The target is a Nocardia protein of the nuclear transport factor 2 family, or possibly one domain of it. Its binding site is made mostly of loops, with some strand and helix, and mixes hydrophobic and charged side chains. The binder is a helical miniprotein of 84 residues.

Target sequence: MNYGKAVTAAEAYLKAIDGDDPQRVVDLFADEFTWEDPVGSEPLSDKTVLHQRYASAAGGIRVIQSGPIRGSHGNAAAAPFEFELRLEALGGPKRVRVVNIFTVNDAGLITSMKAYWSPEDIQDI

Starting binder sequence: MSEVEKTAEKFAVFAIMSAPSKNTEEFEKQAEEIIEEYVLDELEEFEEKFEEAIEKAKSAGLEPSEELLEVVKRVLKKIKKELQ

A model of the two together, with the target as the first chain:
């Protein structure tokens, strides 16, 4: 009965980052988790730090396009999507394309998120 | 906005929005390829626009990844040396 929980969590994550409330994002994560964004950076595992990072972008993220989120066997999902990043400090609005890989526990809470993106995935808009 | 300015902003935004990095080898390889391909003739403009974008972000209270800033600076120094 756990099939699709990772897809549901990924959908909730995309909705939460679009909604400008960093606590709604943090609430999707299990007590024990890793958050790596982008992949290659130091993974975060502290909800207070995670909250601070989403708070710094609060109000500046809109999900423009969501690709098909793919689940498979087990509790993981791949979520390709694009978002608009509008922070005055960044020299104008940007569009970023990214693929997130989510893993969830039996309660459907995120235990791992990995975000794949690089400078070439950033566009001016 | 010129292509070199757009490229410099992409690198700046990436450094600003990334968490601190322990392993920068893949980013360094990618940065070298992109800078050589797209900015070789305008390397000093790239450097100027990159630094300008970073200073603007710092003035606004954002903290770029120091590791990624060092990579970009190292790549620029390497490419400038190769052009001599």
């Amino acid at each position: 009965m756990n099939y699709g929980k990772a897809v549901t969590a990924a959908e909730a994550y995309l909705k939460a980052i679009d909604g400008d409330d960093p606590q709604r994002v943090v609430d999707l994560f299990a007590d024990e988790f890793t958050w790596e964004d982008p992949v290659g950076s130091e993974p975060l595992s502290d909800k207070t730090v995670l909250h601070q990072r989403y708070a710094s972008a609060a109000g500046g993220i809109r999900v423009i396009q969501s690709g098909p989120i793919r689940g498979s066997h087990g509790n993981a999902a791949a979520a390709p999507f694009e978002f608009e990043l509008r922070l005055e400090a960044l020299g104008g609005p940007k569009r970023v394309r990214v693929v997130n890989i989510f893993t969830v526990n039996d309660a459907g809470l995120i235990t791992s998120m990995k975000a794949y993106w690089s400078p070439e995935d950033i566009q001016d808009i | 906005m010129s292509e070199v300015e757009k490229t410099a902003e992409k690198f700046a935004v990436f450094a600003i929005m990334s968490a601190p990095s322990k392993n920068t080898e893949e980013f360094e390889k990618q940065a070298e390829e992109i800078i050589e391909e797209y900015v070789l003739d305008e390397l000093e403009e790239f450097e100027e626009k990159f630094e300008e974008a970073i200073e603007k972000a710092k003035s606004a209270g954002l903290e770029p990844s120091e590791e990624l800033l060092e990579v970009v600076k190292r790549v620029l120094k390497k490419i400038k040396k190769e052009l001599q």

Nothing here is measured in a lab: structures and outcomes alike come from a prediction model. Each round makes substitutions in the incumbent, the best binder so far, and is judged against it.

Q: Binder S21 sits in the loop after helix 1, just brushing target G40, S41 and E42. If we swap in S21Y, is the binder predicted to hold on any differently?

A: Yes, it holds on better in the model. The tyrosine lies against target P38, G40 and S41, and its broad ring probably covers a stretch of loop that serine is too small to fill. This variant becomes the incumbent.

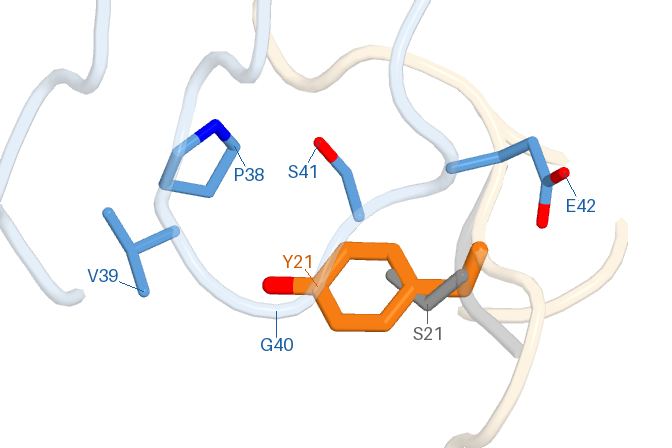
S21Y beside target P38 through E42, with the old side chain gray, the new one orange and target residues blue. Each close-up shows one of several predicted models, with close polar atoms joined by dashes; the description keeps to bonds found in a majority of the models.

Q: Binder F14, on helix 1, nestles against target P38, W117, S118 and P119. What does F14Y do to predicted binding?

A: It impairs it, so F14 stays. Tyrosine keeps all four contacts and even adds a hydrogen bond to the target's W117 backbone. The contacts don't explain the loss, though burying a hydroxyl may cost more than that bond repays.

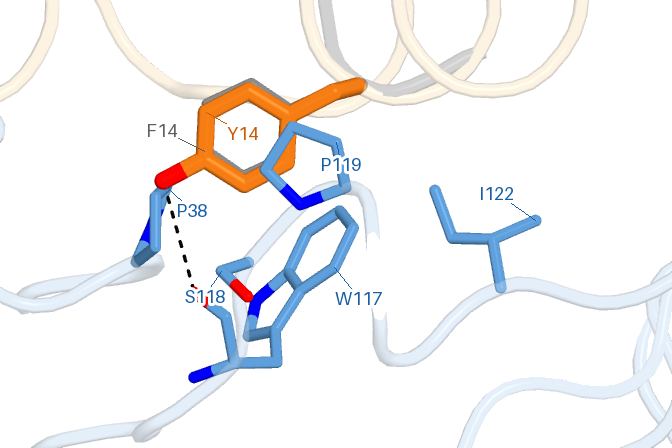
F14Y with target P38, W117, S118 and P119.

Q: Binder E9, on helix 1, forms a salt bridge with target K94 near the like-charged D124. Binder S18 touches target P38 and bonds through its backbone to R53, while Y21 covers the neighboring loop. Do E9S, S18N and Y21V compromise predicted binding?

A: Yes, severely, and the set is dropped. Binder S9 makes only a hydrogen bond to target K94, N18 loses R53, and V21 reaches only S41. Binder A19 also loses its backbone bond to target D37. The binder's loop seems to loosen, but no single substitution can be blamed.

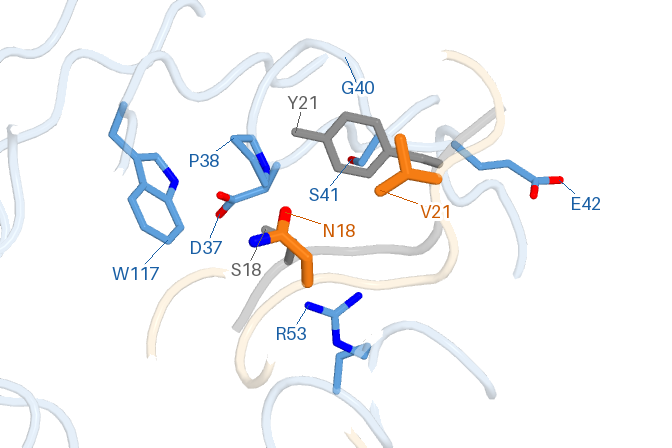
S18N and Y21V with target D37, P38, S41 and R53.

Q: Binder E9 pairs with target K94, V13 rests against target L90, K94 and I122, and I34 on helix 2 touches target E120. Are E9F, V13E and I34Q together predicted to be neutral?

A: No, they are detrimental, and the incumbent stands. Binder F9 finds no lasting partner, E13 takes over the salt bridge, and Q34 hydrogen-bonds to target E120. Placing a charge among hydrophobic neighbors and near target D124 may outweigh the new bonds.

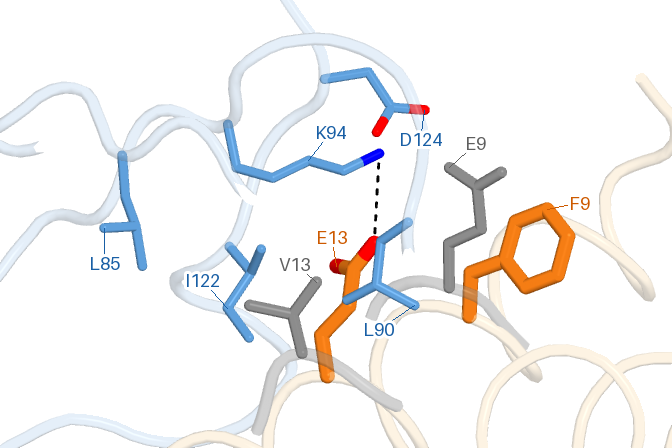
V13E and E9F with target L90, K94, I122 and D124.

Q: Binder E9 and V13 flank target K94, Y21 lies over target P38 to S41, and K22 leans on target E42. With E9I, V13A, Y21N and K22V, does the modelled hold change?

A: Yes, it weakens drastically, and the model cannot place the binder reliably. Removing two charges and shrinking two contact residues may simply take away too much at once. None is kept.

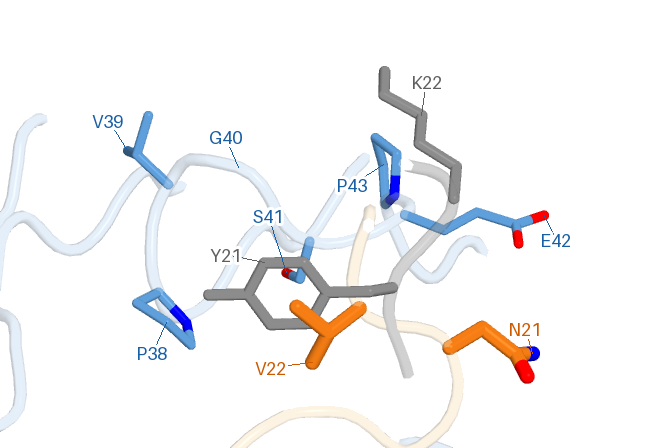
Y21N and K22V with target P38 through P43.

Q: Return to binder F14, seated among target P38, W117, S118 and P119. How does F14V affect predicted binding?

A: It impairs it greatly, leaving no trustworthy bound arrangement. A short, branched valine presumably cannot span the surface the ring covers, and it is less at home in a helix. F14 remains.

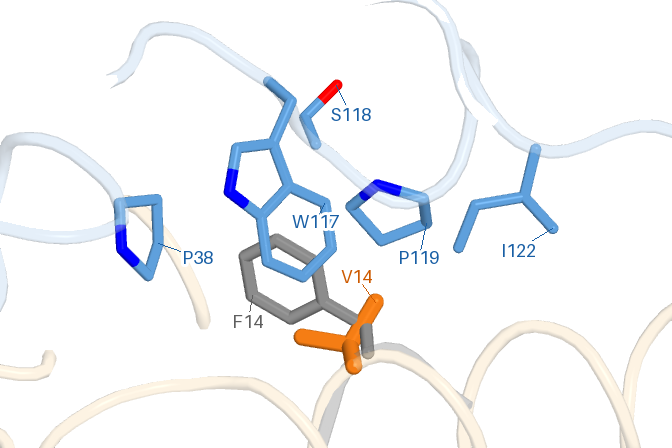
F14V with target P38, W117, S118 and P119.

Q: Binder E9 and V13 meet target K94, F14 meets target W117 and its neighbors, and F27 on helix 2 touches target P119. Would you expect E9V, V13A, F14M and F27V to compromise binding?

A: Predicted binding is badly compromised, with no dependable docking, so the set is discarded. Losing two rings and a salt bridge could account for it, though their shares cannot be separated.

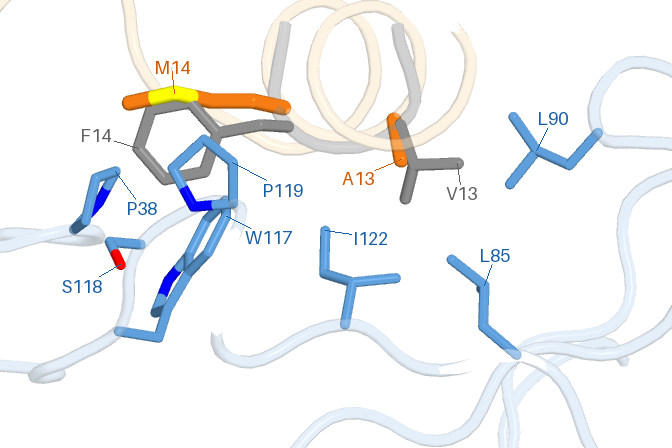
F14M and V13A with target P38, L90, W117 and I122.

Q: Binder P20, in the loop, makes a backbone-to-backbone hydrogen bond with target E42. Is P20R a neutral change for predicted binding?

A: No, it is detrimental, and P20 stays. Arginine keeps that bond, but binder A19 loses its own to target D37. Proline's rigidity probably holds the loop in a shape that allows both.

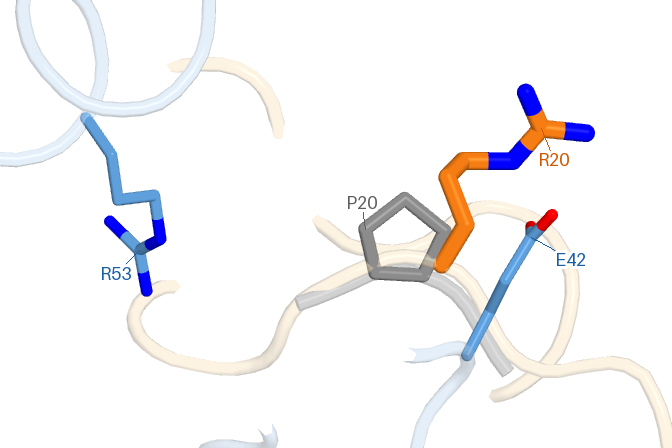
P20R with target E42 and R53.

Q: Next along the binder's loop, K22 lies against target E42. If we swap in K22L, does the predicted grip differ?

A: Yes, it falls sharply, and the model settles on no convincing complex. Lysine can offer the glutamate both a long flank and an opposite charge, and leucine's lack of charge is a plausible cause. K22 is retained.

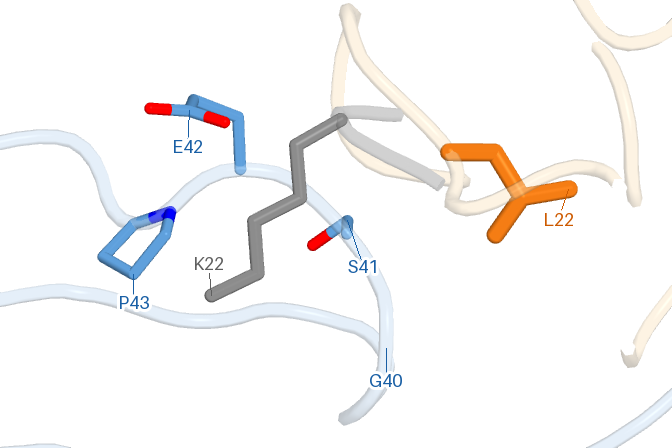
K22L, laid onto the earlier design's pose, with target G40 through P43.

Q: Binder E9 pairs with target K94, and F14 sits between target P38 and P119. Binder Q30 on helix 2 grazes target S118 and P119, and L62, in a later loop, grazes target S56 and A89. What do E9L, F14L, Q30Y and L62R do to modelled binding?

A: They impair it and are set aside. Binder L9 touches target I125, Y30 meets P119 and E120, and R62 bonds to the R86 backbone. However, binder L14 keeps only target W117 and P119, and other contacts along helix 1 shift. The additions apparently fail to offset the lost ring and salt bridge.

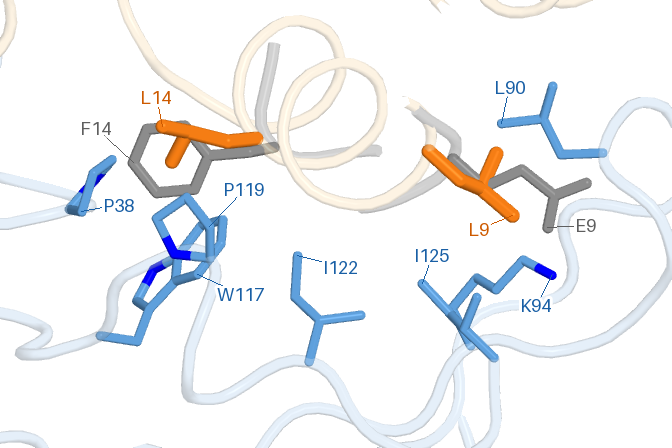
F14L and E9L with target P38, K94, W117, P119 and I125.

Q: Binder L62 makes only glancing contact with target S56 and A89. Does L62I compromise predicted binding?

A: It doesn't; it strengthens it, giving a new incumbent. Isoleucine settles against target A89, perhaps because branching nearer the backbone fits this edge of the site more closely.

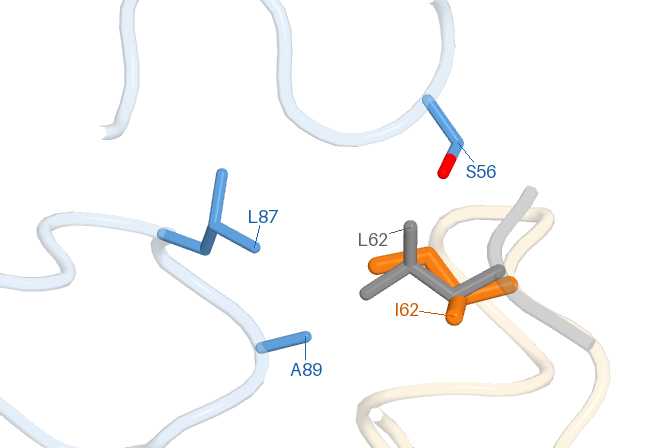
L62I with target S56, L87 and A89.

Q: Binder K10, on helix 1, lies along target P119 and I122. Is K10R neutral in the prediction?

A: No, it is detrimental, and lysine stays. Arginine touches target I122 and hydrogen-bonds to its backbone but leaves P119, while binder A19 picks up target W35. The lost proline contact may matter, though the contacts give no firm explanation.

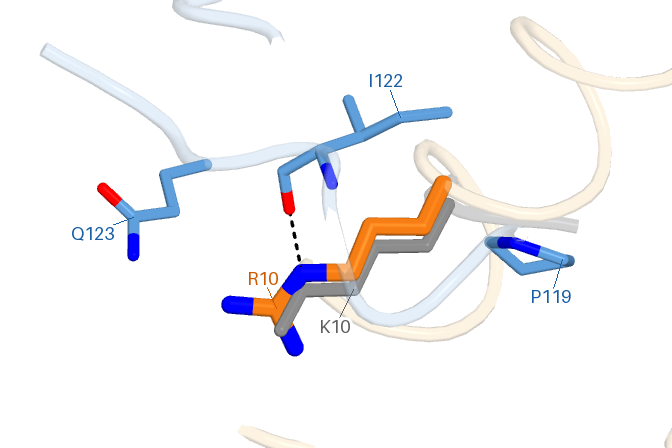
K10R with target P119, I122 and Q123.

Q: Binder E9 bridges to target K94, F14 spans target P38 to P119, and F27 only skims P119. With E9F, F14P and F27I, is the binder predicted to hold on differently?

A: Yes, far more weakly, so the incumbent remains. Binder F9 meets target L90 and K94, and I27 meets P119, but P14 reaches only W117. Proline removes the ring and probably distorts helix 1, making it a likely contributor.

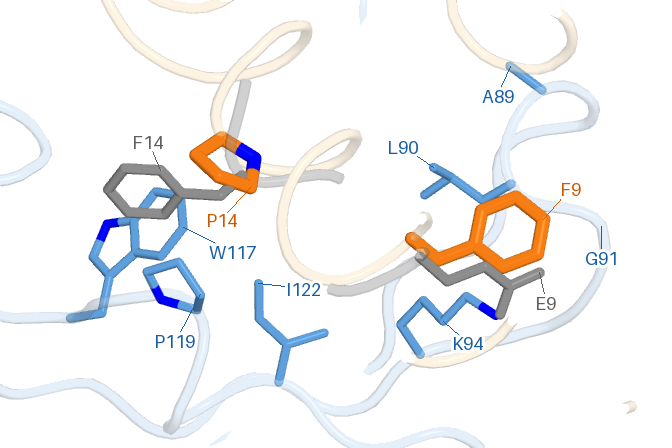
F14P and E9F with target L90, K94, W117 and P119.

Q: Binder S18 touches target P38 and bonds through its backbone to R53, F27 skims target P119, and L43 on helix 3 has no lasting target contact. What do S18A, F27Y and L43I do to predicted binding?

A: They enhance it, and all three are carried forward. Binder A18 keeps both interactions, Y27 rests more fully on target P119, and I43 stays off the interface. A less polar side chain at 18 or closer ring contact at 27 could help, but neither is tested alone.

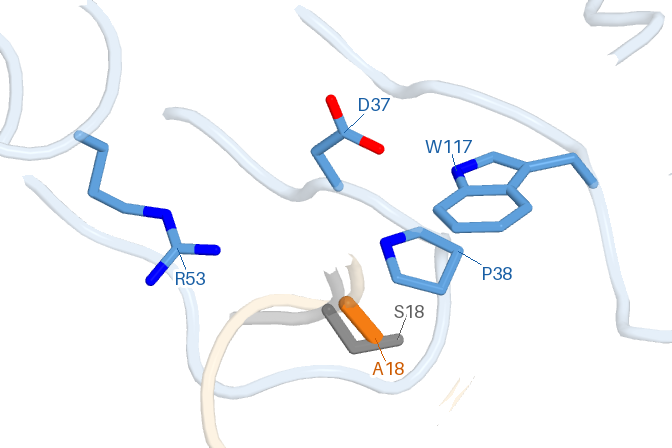
S18A with target D37, P38, R53 and W117.

Q: Binder K10 touches target P119 and I122, F11 touches P119, A12 has no stable partner, and Y21 covers target P38, G40 and S41. Do K10R, F11I, A12L and Y21S compromise modelled binding?

A: Yes, heavily, and they are rejected. Binder R10 keeps both contacts and L12 gains target L90, but I11 loses contact, S21 retains only S41, and K22 leaves E42. Reversing the helpful S21Y probably explains part of the drop.

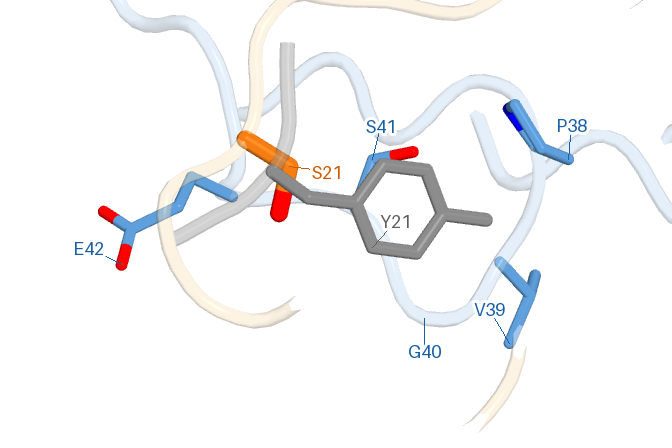
Y21S with target P38 through E42.

Q: Binder K10 lies along target P119 and I122, V13 touches target K94 and I122, I62 now only brushes target A89, and S65 in the same loop has no regular partner. Are K10R, V13I, I62L and S65N predicted to be neutral?

A: No, they are beneficial, and this becomes the incumbent. Binder I13 reaches target L87 and L90 as well, while R10 keeps both contacts and bonds to the I122 backbone. Binder L62 grazes target L87, and N65 makes no lasting contact. Since K10R alone hurts and I62L undoes an earlier gain, fuller packing by I13 is an attractive explanation, though it is not isolated.

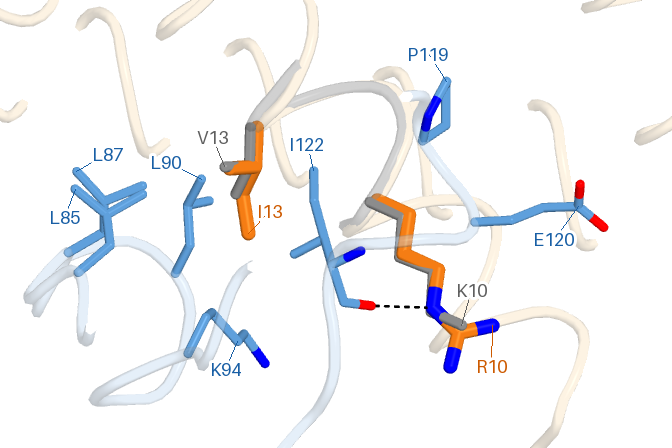
V13I and K10R with target L87, L90, K94, P119 and I122.

Q: Binder R10 holds target P119 and I122, I13 sits by target L87 and L90, and F14 lies against target W117. Binder A19 touches target W35 and bonds backbone to backbone with D37. If we swap in R10L, I13L, F14M and A19L, does the predicted hold change?

A: Yes, it collapses, and the binder has no credible placement. The missing ring at 14 and crowding at 19 are possible causes among the four. The incumbent stands.

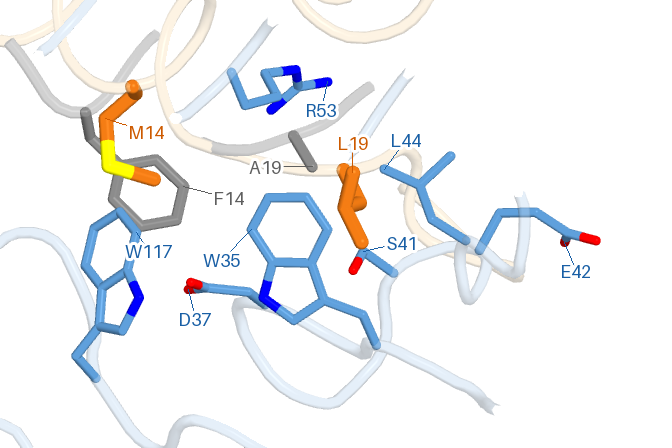
A19L and F14M with target W35, D37, R53 and W117.

The best design overall is the one from round 16, with a confidently modelled interface and predicted binding far better than the start. It carries K10R, V13I, S18A, S21Y, F27Y, L43I and S65N, with position 62 back to leucine.

Final binder sequence: MSEVEKTAERFAIFAIMAAPYKNTEEYEKQAEEIIEEYVLDEIEEFEEKFEEAIEKAKSAGLEPNEELLEVVKRVLKKIKKELQ

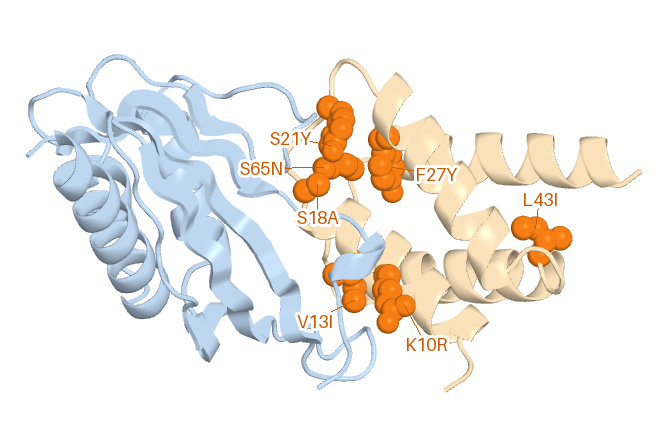
The final complex, with the target pale blue, the binder pale orange and side chains that differ from the start as orange spheres.

So what does this target want? On binder helix 1, the predictions favor phenylalanine at 14 against target P38, W117, S118 and P119; every replacement tried fares worse, alone or in combination. The best design supports it with F11 and Y27 on target P119, M17 on target L85 and W117, and a branched hydrophobic residue at 13 reaching target L87, L90 and I122. Binder E9 pairs with target K94, although that pairing is never tested alone. Position 10 carries a long basic side chain, with arginine favored only in the final combination.

In the binder's loop, the predictions favor small residues at 18 and 19, proline at 20, tyrosine at 21 and lysine at 22. These accompany backbone bonds to target D37 and E42, ring contact over target P38, G40 and S41, and a final salt bridge from binder K22 to target E42. They argue against shrinking the aromatic residues at 14 and 21, loosening the loop, removing the charge at 22, or assuming that an extra hydrogen bond makes a better interface.